Tuning a helical minibinder against a CPXCG motif protein

The starting design is an 86-residue minibinder that lays its second and third helices against the strands and neighbouring loops of its target, a CPXCG motif-containing cysteine-rich protein from Gammaproteobacteria. All structures and binding effects here are predictions, not experimental findings.

Target: MEALHEHAIDCPYCGEPMTILVDPSEPQQEYIEDCQICCQPMVVSVQQDWQGDIEVSVRSENDA

Starting design: PSLDELLRRFKALAKSDEAFIARKARHAIWGIEQALKGDRQSIKNALVQAKVDRVRFREAAYYADGRIGERLSLQMIDLLREMLRQ

A model of the two together, with the target as the first chain:
Amino acid sequence: MEALHEHAIDCPYCGEPMTILVDPSEPQQEYIEDCQICCQPMVVSVQQDWQGDIEVSVRSENDA
Amino acid sequence: PSLDELLRRFKALAKSDEAFIARKARHAIWGIEQALKGDRQSIKNALVQAKVDRVRFREAAYYADGRIGERLSLQMIDLLREMLRQ
Repeated sequence: MEALHEHAIDCPYCGEPMTILVDPSEPQQEYIEDCQICCQPMVVSVQQDWQGDIEVSVRSENDA
Repeated sequence: PSLDELLRRFKALAKSDEAFIARKARHAIWGIEQALKGDRQSIKNALVQAKVDRVRFREAAYYADGRIGERLSLQMIDLLREMLRQ
């Protein structure tokens, strides 16, 4: 099993730094994590931009 | 185990008294819902979710429900890998 890589992000709600896990074998990923500090659910999206660089974005899972 | 059986198991785990385990179980359910869409990208997303969930459940291994979650996540990984081989 390939090891997951840690990526640093800032929580969009509380601003605290945290790490998420990224599968290096998948240039496009989407999964859910909770912020370790404020407990808000976040959708983590990983995509490759037009230059081939990996971009990570985080958004609210909650719109229900 | 089938996706249906894993879904039932994670739904039971979502009733855990430990809020972080219950929340992680709901995320695992979301992963199963992605896999049920049937397209390869959704199954790949479910596999990434299961790999992340396994790590998070193992972090909660002080609780029995965390150990259960890790075992179920390992079963998810095996099943999803097999689905992707087809």

On binder helix 3, Gln41, Asn45 and Gln49 hydrogen-bond to the target's backbone, while Val48, Val52 and Val55 cover a patch around target Leu21 and Tyr31. Helix 2 adds His27 and Trp30, and basic residues on both helices pair with target Asp23, Glu33 and Asp34. Each mutant is built on and compared with the current lead, initially this design. Residues belong to the binder unless marked as the target's.

1. Should we expect tyrosine in place of Val55 to leave binding intact, or change it? Leave it intact, by prediction, so the current lead stays. Either side chain rests against target Leu21, and the larger ring appears to add nothing.

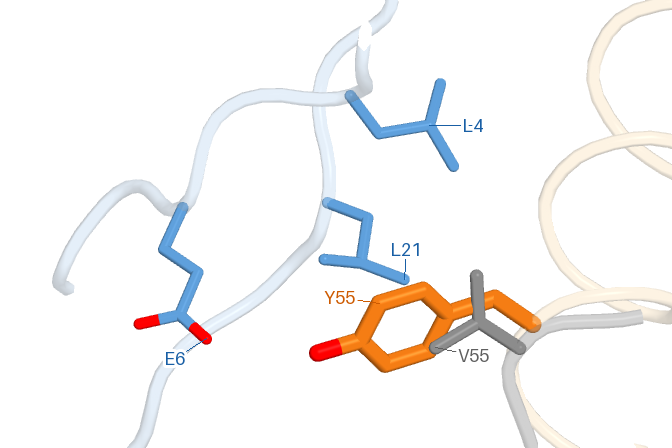
Tyrosine in place of Val55 near target Leu4, Glu6 and Leu21, with the old side chain gray, the new one orange and target residues blue. In every panel, a dashed line is a polar contact in that particular model; the text goes by what most predictions agree on, which may be fewer bonds.

2. Would methionine in place of Lys51, with glutamate in place of Val55, make the binder better? Probably not; it looks worse and is dropped. Methionine still touches target Leu4 but loses the salt bridge to target Asp23, while glutamate sets a charge against the target's nonpolar Leu21. Either could be responsible.

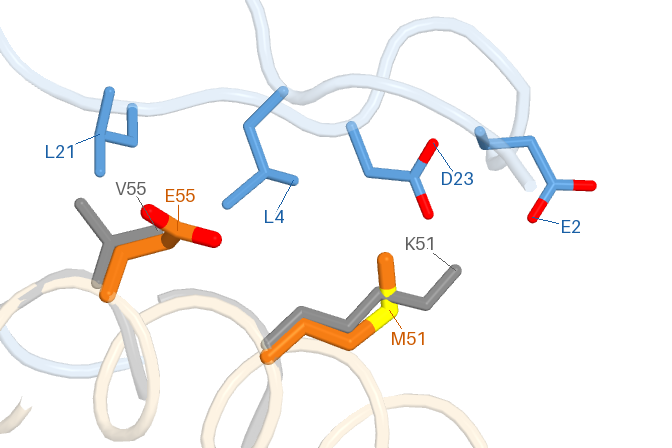
Methionine in place of Lys51 and glutamate in place of Val55, near target Leu4, Leu21 and Asp23.

3. Is a mutant with serine in place of Gln49 and alanine in place of Arg56 expected to gain or lose affinity? It is predicted to lose a great deal, so it is discarded. Gln49 bonds to the backbone of target Ile32, and Arg56 pairs with target Glu33. The shorter replacements probably reach neither, though the mutant cannot be placed reliably enough to check.

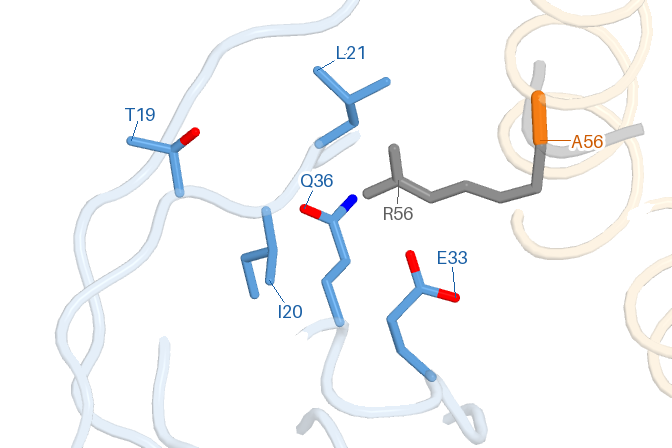
Alanine in place of Arg56, near target Leu21 and Glu33.

4. Should histidine in place of Lys44 preserve binding, or alter it? Predicted binding is preserved, and lysine stays. Histidine keeps the contact with target Glu26 and adds a hydrogen bond to it, apparently of little value at this loop.

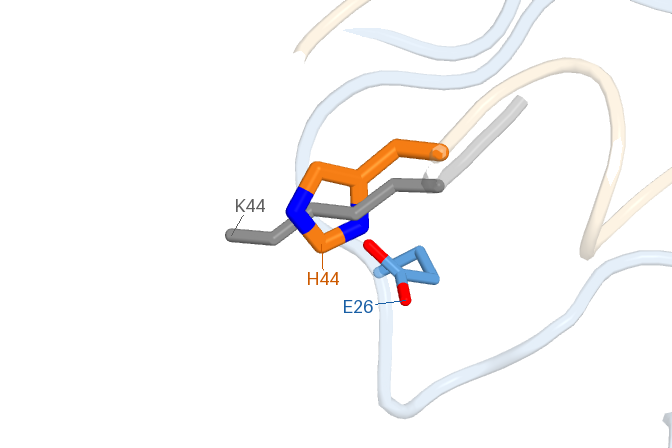
Histidine in place of Lys44, beside target Glu26.

5. Would isoleucine in place of Val52 improve the binder? Probably not; it looks unchanged, so valine remains. Isoleucine meets the same target residues, Leu21, Tyr31 and Glu33, suggesting room for an extra carbon but no reward for it.

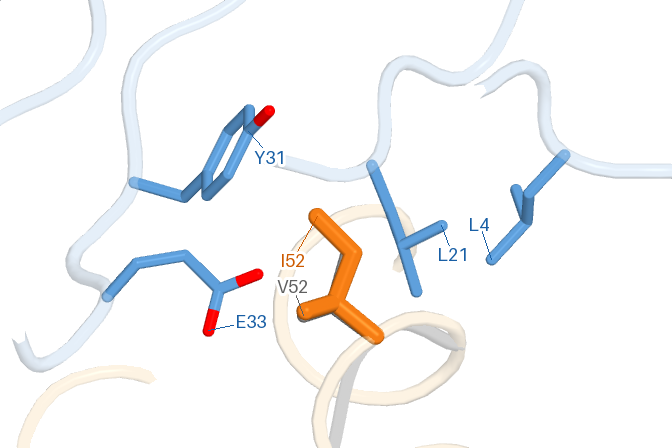
Isoleucine in place of Val52, near target Leu21, Tyr31 and Glu33.

6. Is affinity expected to rise or fall with asparagine in place of Gln49 and glutamine in place of Lys51? It is predicted to fall steeply, and the pair is dropped. No dependable bound arrangement emerges. A shorter amide may miss the backbone of target Ile32, and neutral glutamine cannot form lysine's salt bridge with target Asp23.

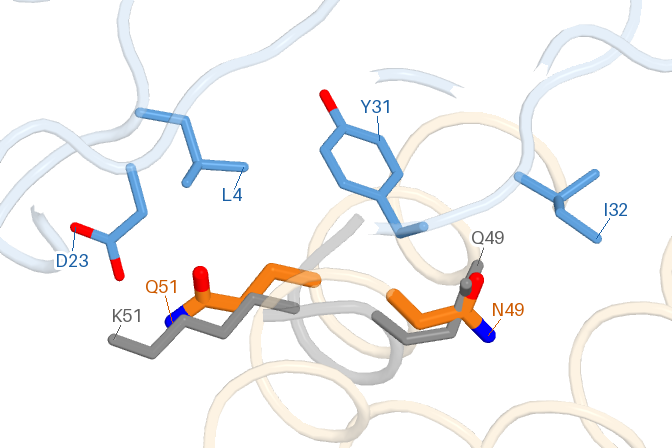
Asparagine in place of Gln49 and glutamine in place of Lys51, near target Asp23, Tyr31 and Ile32.

7. Should we expect asparagine in place of His27, with glutamate in place of Ala64, to change binding? Yes, for the better, by prediction, and this mutant becomes the current lead. Like histidine, Asn27 touches target Ile32 and hydrogen-bonds to target Asp34. Nearby, Lys24 gains a salt bridge to target Asp34, and Gln49 now packs against target Ile32. The smaller side chain may let its neighbours settle closer, but Glu64 could also contribute, although this helix 4 position has no lasting target contact before or after.

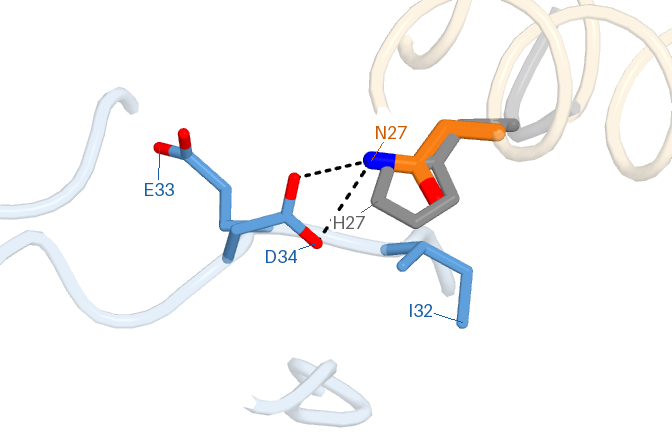
Asparagine in place of His27, near target Ile32, Glu33 and Asp34.

8. Would lysine in place of Arg56 make the binder better? Probably not; it looks worse, so arginine stays. Lysine keeps the salt bridge to target Glu33 but no longer lies against target Leu21, and Val52 loses touch with target Glu33. New salt bridges, from Lys24 to target Glu33 and Arg81 to target Glu2, do not compensate. Arginine's broad, flat end seems to supply packing as well as charge.

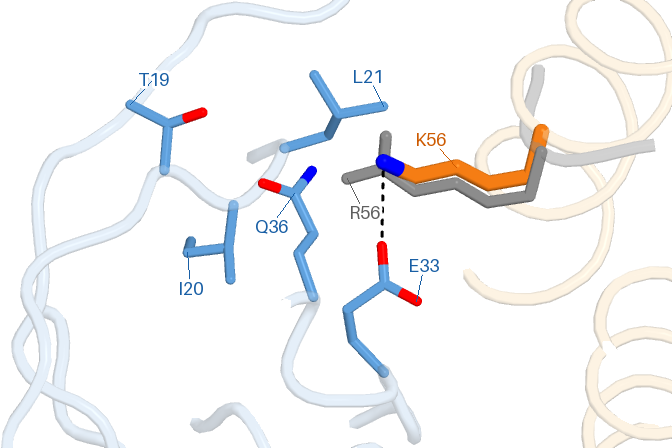
Lysine in place of Arg56, near target Leu21 and Glu33.

9. Is a mutant with tyrosine in place of Arg23 and leucine in place of Arg81 predicted to gain or lose affinity? Neither, and the current lead stands. Tyrosine keeps the contact with target Cys39 but gives up the salt bridge to target Asp34, which therefore seems dispensable. Neither residue at position 81 steadily touches the target.

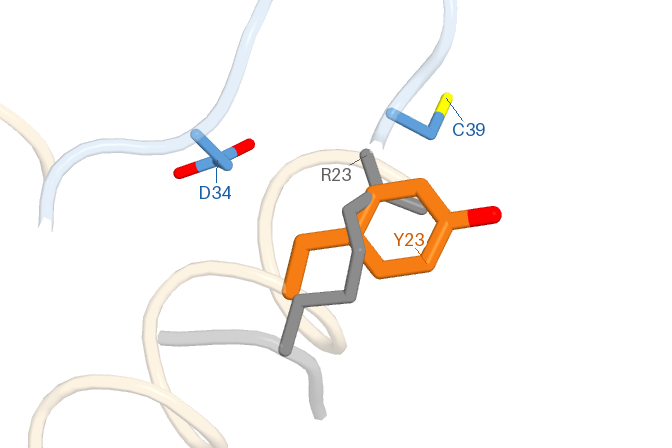
Tyrosine in place of Arg23, near target Asp34 and Cys39.

10. Should leucine in place of Arg81, on its own, leave binding intact or change it? Leave it intact, according to the prediction, and it is not adopted. This fits a helix 4 position where neither side chain holds on to the target.

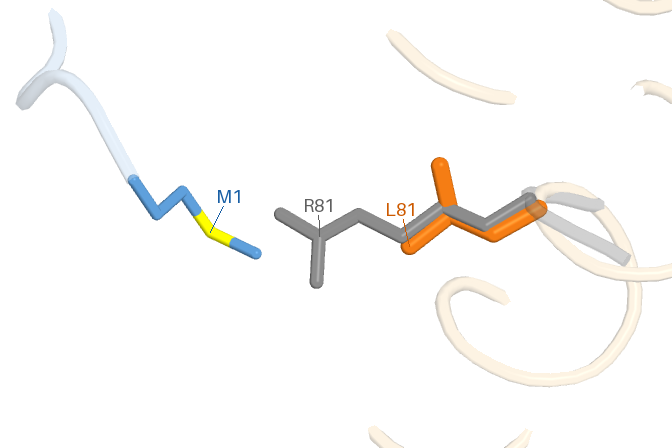
Leucine in place of Arg81, near target Met1.

11. Would glutamate in place of Arg23 help? Probably not; it looks worse and is set aside. The contact with target Cys39 disappears, and a negative charge now sits beside target Asp34. Since the tyrosine mutant tolerates losing the salt bridge, repulsion or lost packing is the likelier cause.

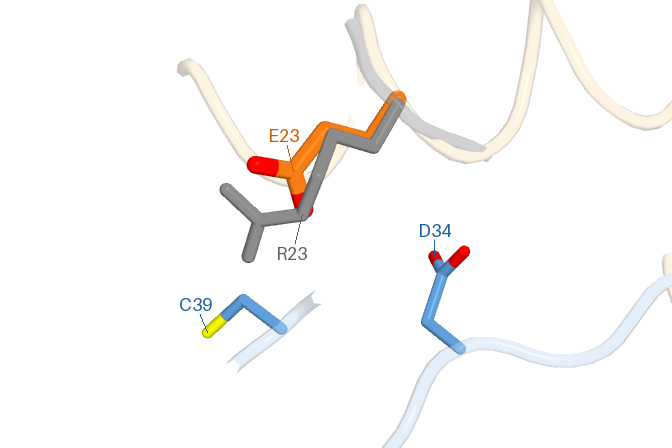
Glutamate in place of Arg23, near target Asp34 and Cys39.

12. Does leucine in place of Asp53 raise or lower the predicted affinity? It raises it, and this mutant becomes the current lead. Contacts do not explain the gain, since neither residue steadily meets the target. Leucine favors helices more than aspartate does, so it may stabilize the stretch carrying Val52 and Arg56.

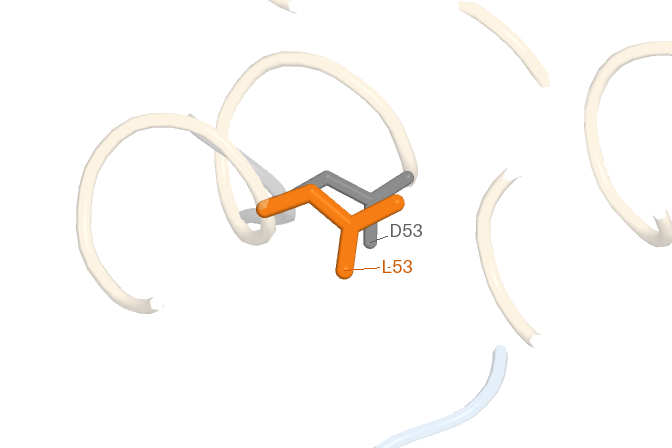
Leucine in place of Asp53, with no target residue close enough to draw.

13. Should we expect asparagine in place of Gln49, by itself, to change binding? Yes, predicted binding becomes far worse, so glutamine stays. Asparagine still touches target Tyr31 but loses both the packing and the backbone hydrogen bond at target Ile32. A salt bridge gained between Arg23 and target Asp34 does not rescue it. The same amide, one carbon shorter, apparently cannot reach the strand.

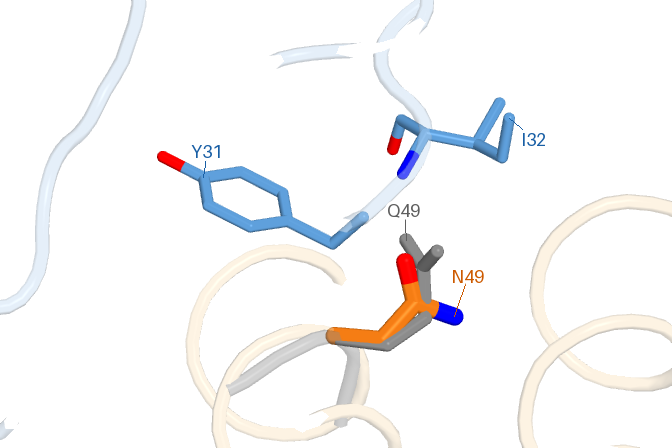
Asparagine in place of Gln49, near target Tyr31 and Ile32.

14. Would tyrosine in place of Lys44, with arginine in place of Gln49, improve the binder? Probably not; it looks far worse and is discarded. How this mutant sits on the target is uncertain. Lys44 only grazes target Glu26, so suspicion falls on losing glutamine's fit against target Tyr31 and Ile32, though neither substitution is tested alone.

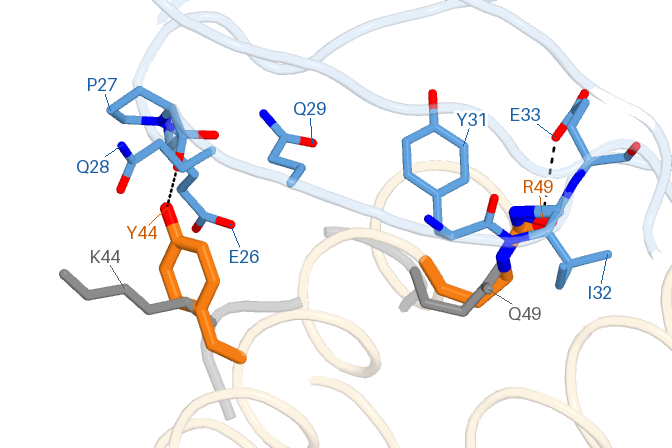
Tyrosine in place of Lys44 and arginine in place of Gln49, near target Glu26, Tyr31 and Ile32.

15. Is a mutant with lysine in place of Leu36 and glycine in place of Ala61 expected to gain or lose affinity? Neither; predicted affinity holds, and the current lead stays. These positions, in helix 2 and a loop respectively, have no persistent target contact before or after.

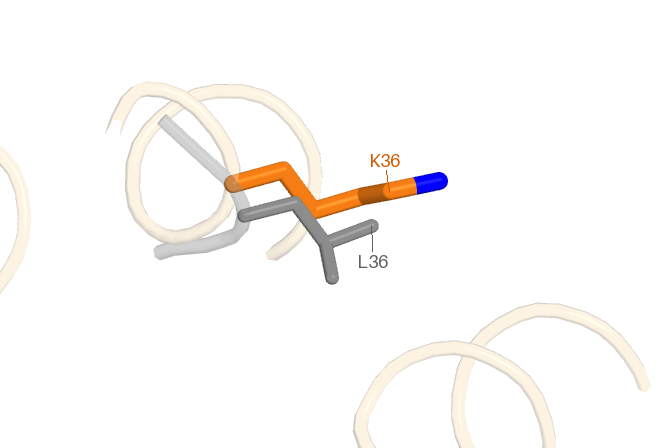
Lysine in place of Leu36, with no target residue close enough to draw.

16. Should glycine in place of Ala61 alone preserve binding, or alter it? Binding is predicted to hold, and alanine remains. Removing this loop methyl group costs no target contact, and any added flexibility seems harmless.

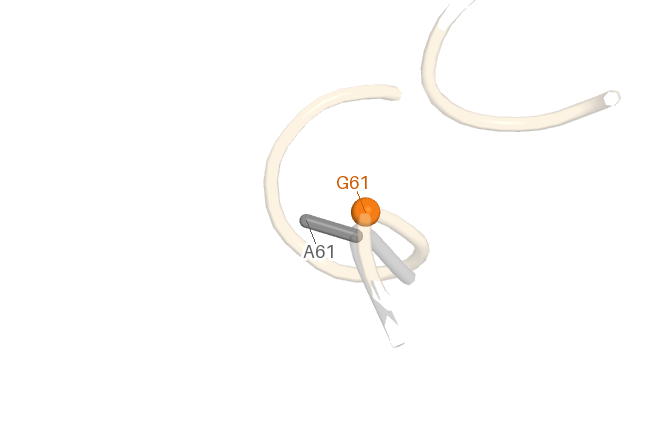
Glycine in place of Ala61, with no target residue in range.

17. Would alanine in place of Gln41 make the binder better? Probably not; it looks unchanged and is not kept. Alanine gives up both the packing and the backbone hydrogen bond at target Gln28. Set beside the Gln49 results, this suggests that bonds to the same strand can differ greatly in worth.

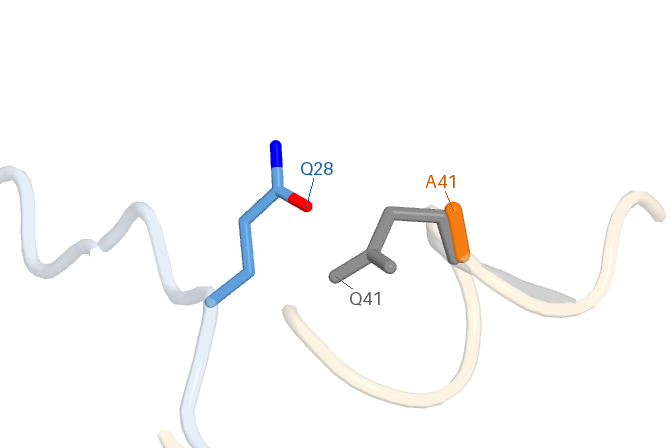
Alanine in place of Gln41, beside target Gln28.

18. Does valine in place of Arg81 raise or lower the predicted affinity? It lowers it sharply, so arginine stays. The mutant finds no convincing position on the target, which contacts do not explain, as Arg81 has no steady partner there. Because leucine is tolerated, valine's branching next to the backbone may be unsettling helix 4.

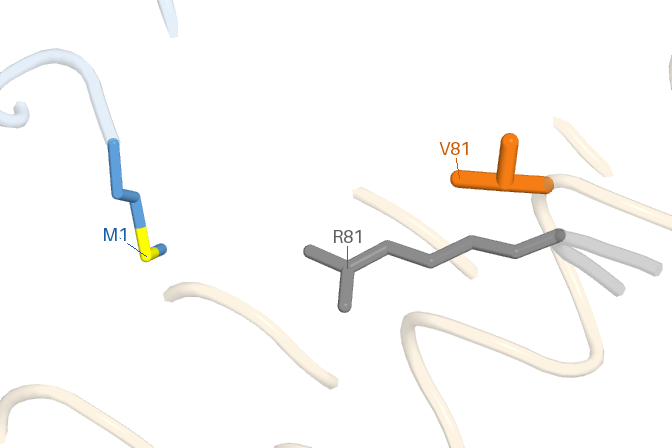
Valine in place of Arg81, near target Met1.

19. Should we expect tyrosine in place of Asp65 to leave binding intact, or change it? Leave it intact, by prediction, so the current lead stands. Neither the acid nor the ring engages the target consistently from this part of helix 4.

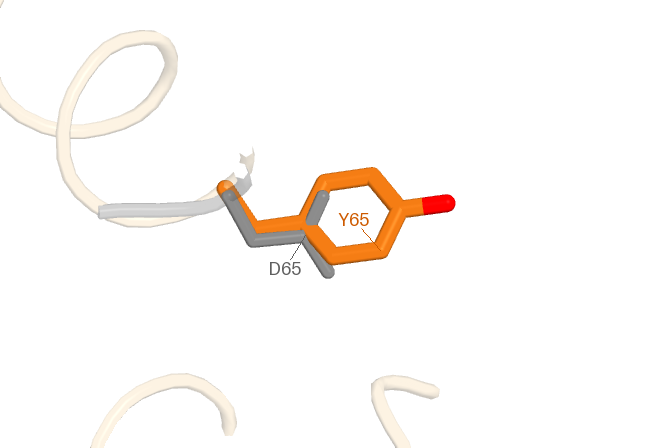
Tyrosine in place of Asp65, with no target residue close enough to draw.

The best design is mutant 12, which carries asparagine in place of His27, leucine in place of Asp53 and glutamate in place of Ala64. It is predicted to bind far better than the starting design, and its interface is modelled with confidence.

Final design: PSLDELLRRFKALAKSDEAFIARKARNAIWGIEQALKGDRQSIKNALVQAKVLRVRFREAAYYEDGRIGERLSLQMIDLLREMLRQ

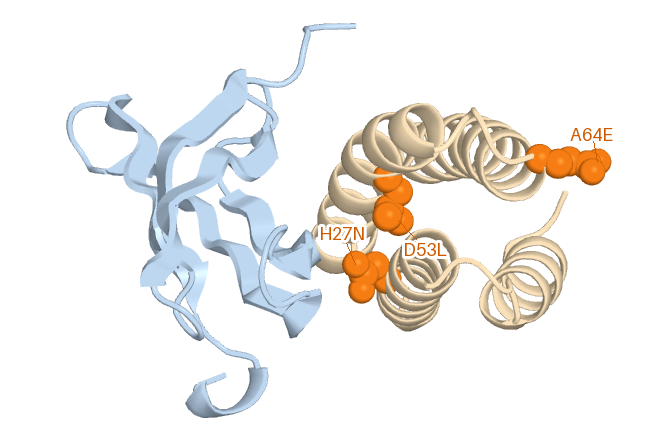
The whole final complex, with the target pale blue, the binder pale orange and the side chains that differ from the start as orange spheres.

What does this target want from a binder? The predictions most clearly favor glutamine at position 49, long enough to lie against target Tyr31 and bond to the backbone of target Ile32. They favor arginine at 56, which combines a salt bridge to target Glu33 with packing against target Leu21. Valines at 48, 52 and 55 cover the surface around target Leu21 and Tyr31, and the larger nonpolar or aromatic residues tried at 52 and 55 bring no gain. Lys51, paired with target Asp23, looks worth keeping, though it is only ever changed alongside another residue. Trp30 and Asn45 also hold the target's strand, but like Val48 they go untested.

The predictions further favor asparagine at 27, facing target Asp34, together with glutamate at 64, and leucine at 53 away from the contact surface. Positions 41 and 44 appear more forgiving. What to avoid is shortening or otherwise replacing Gln49, trading Arg56 for charge alone, putting an acid at 23 beside target Asp34, and placing valine at 81.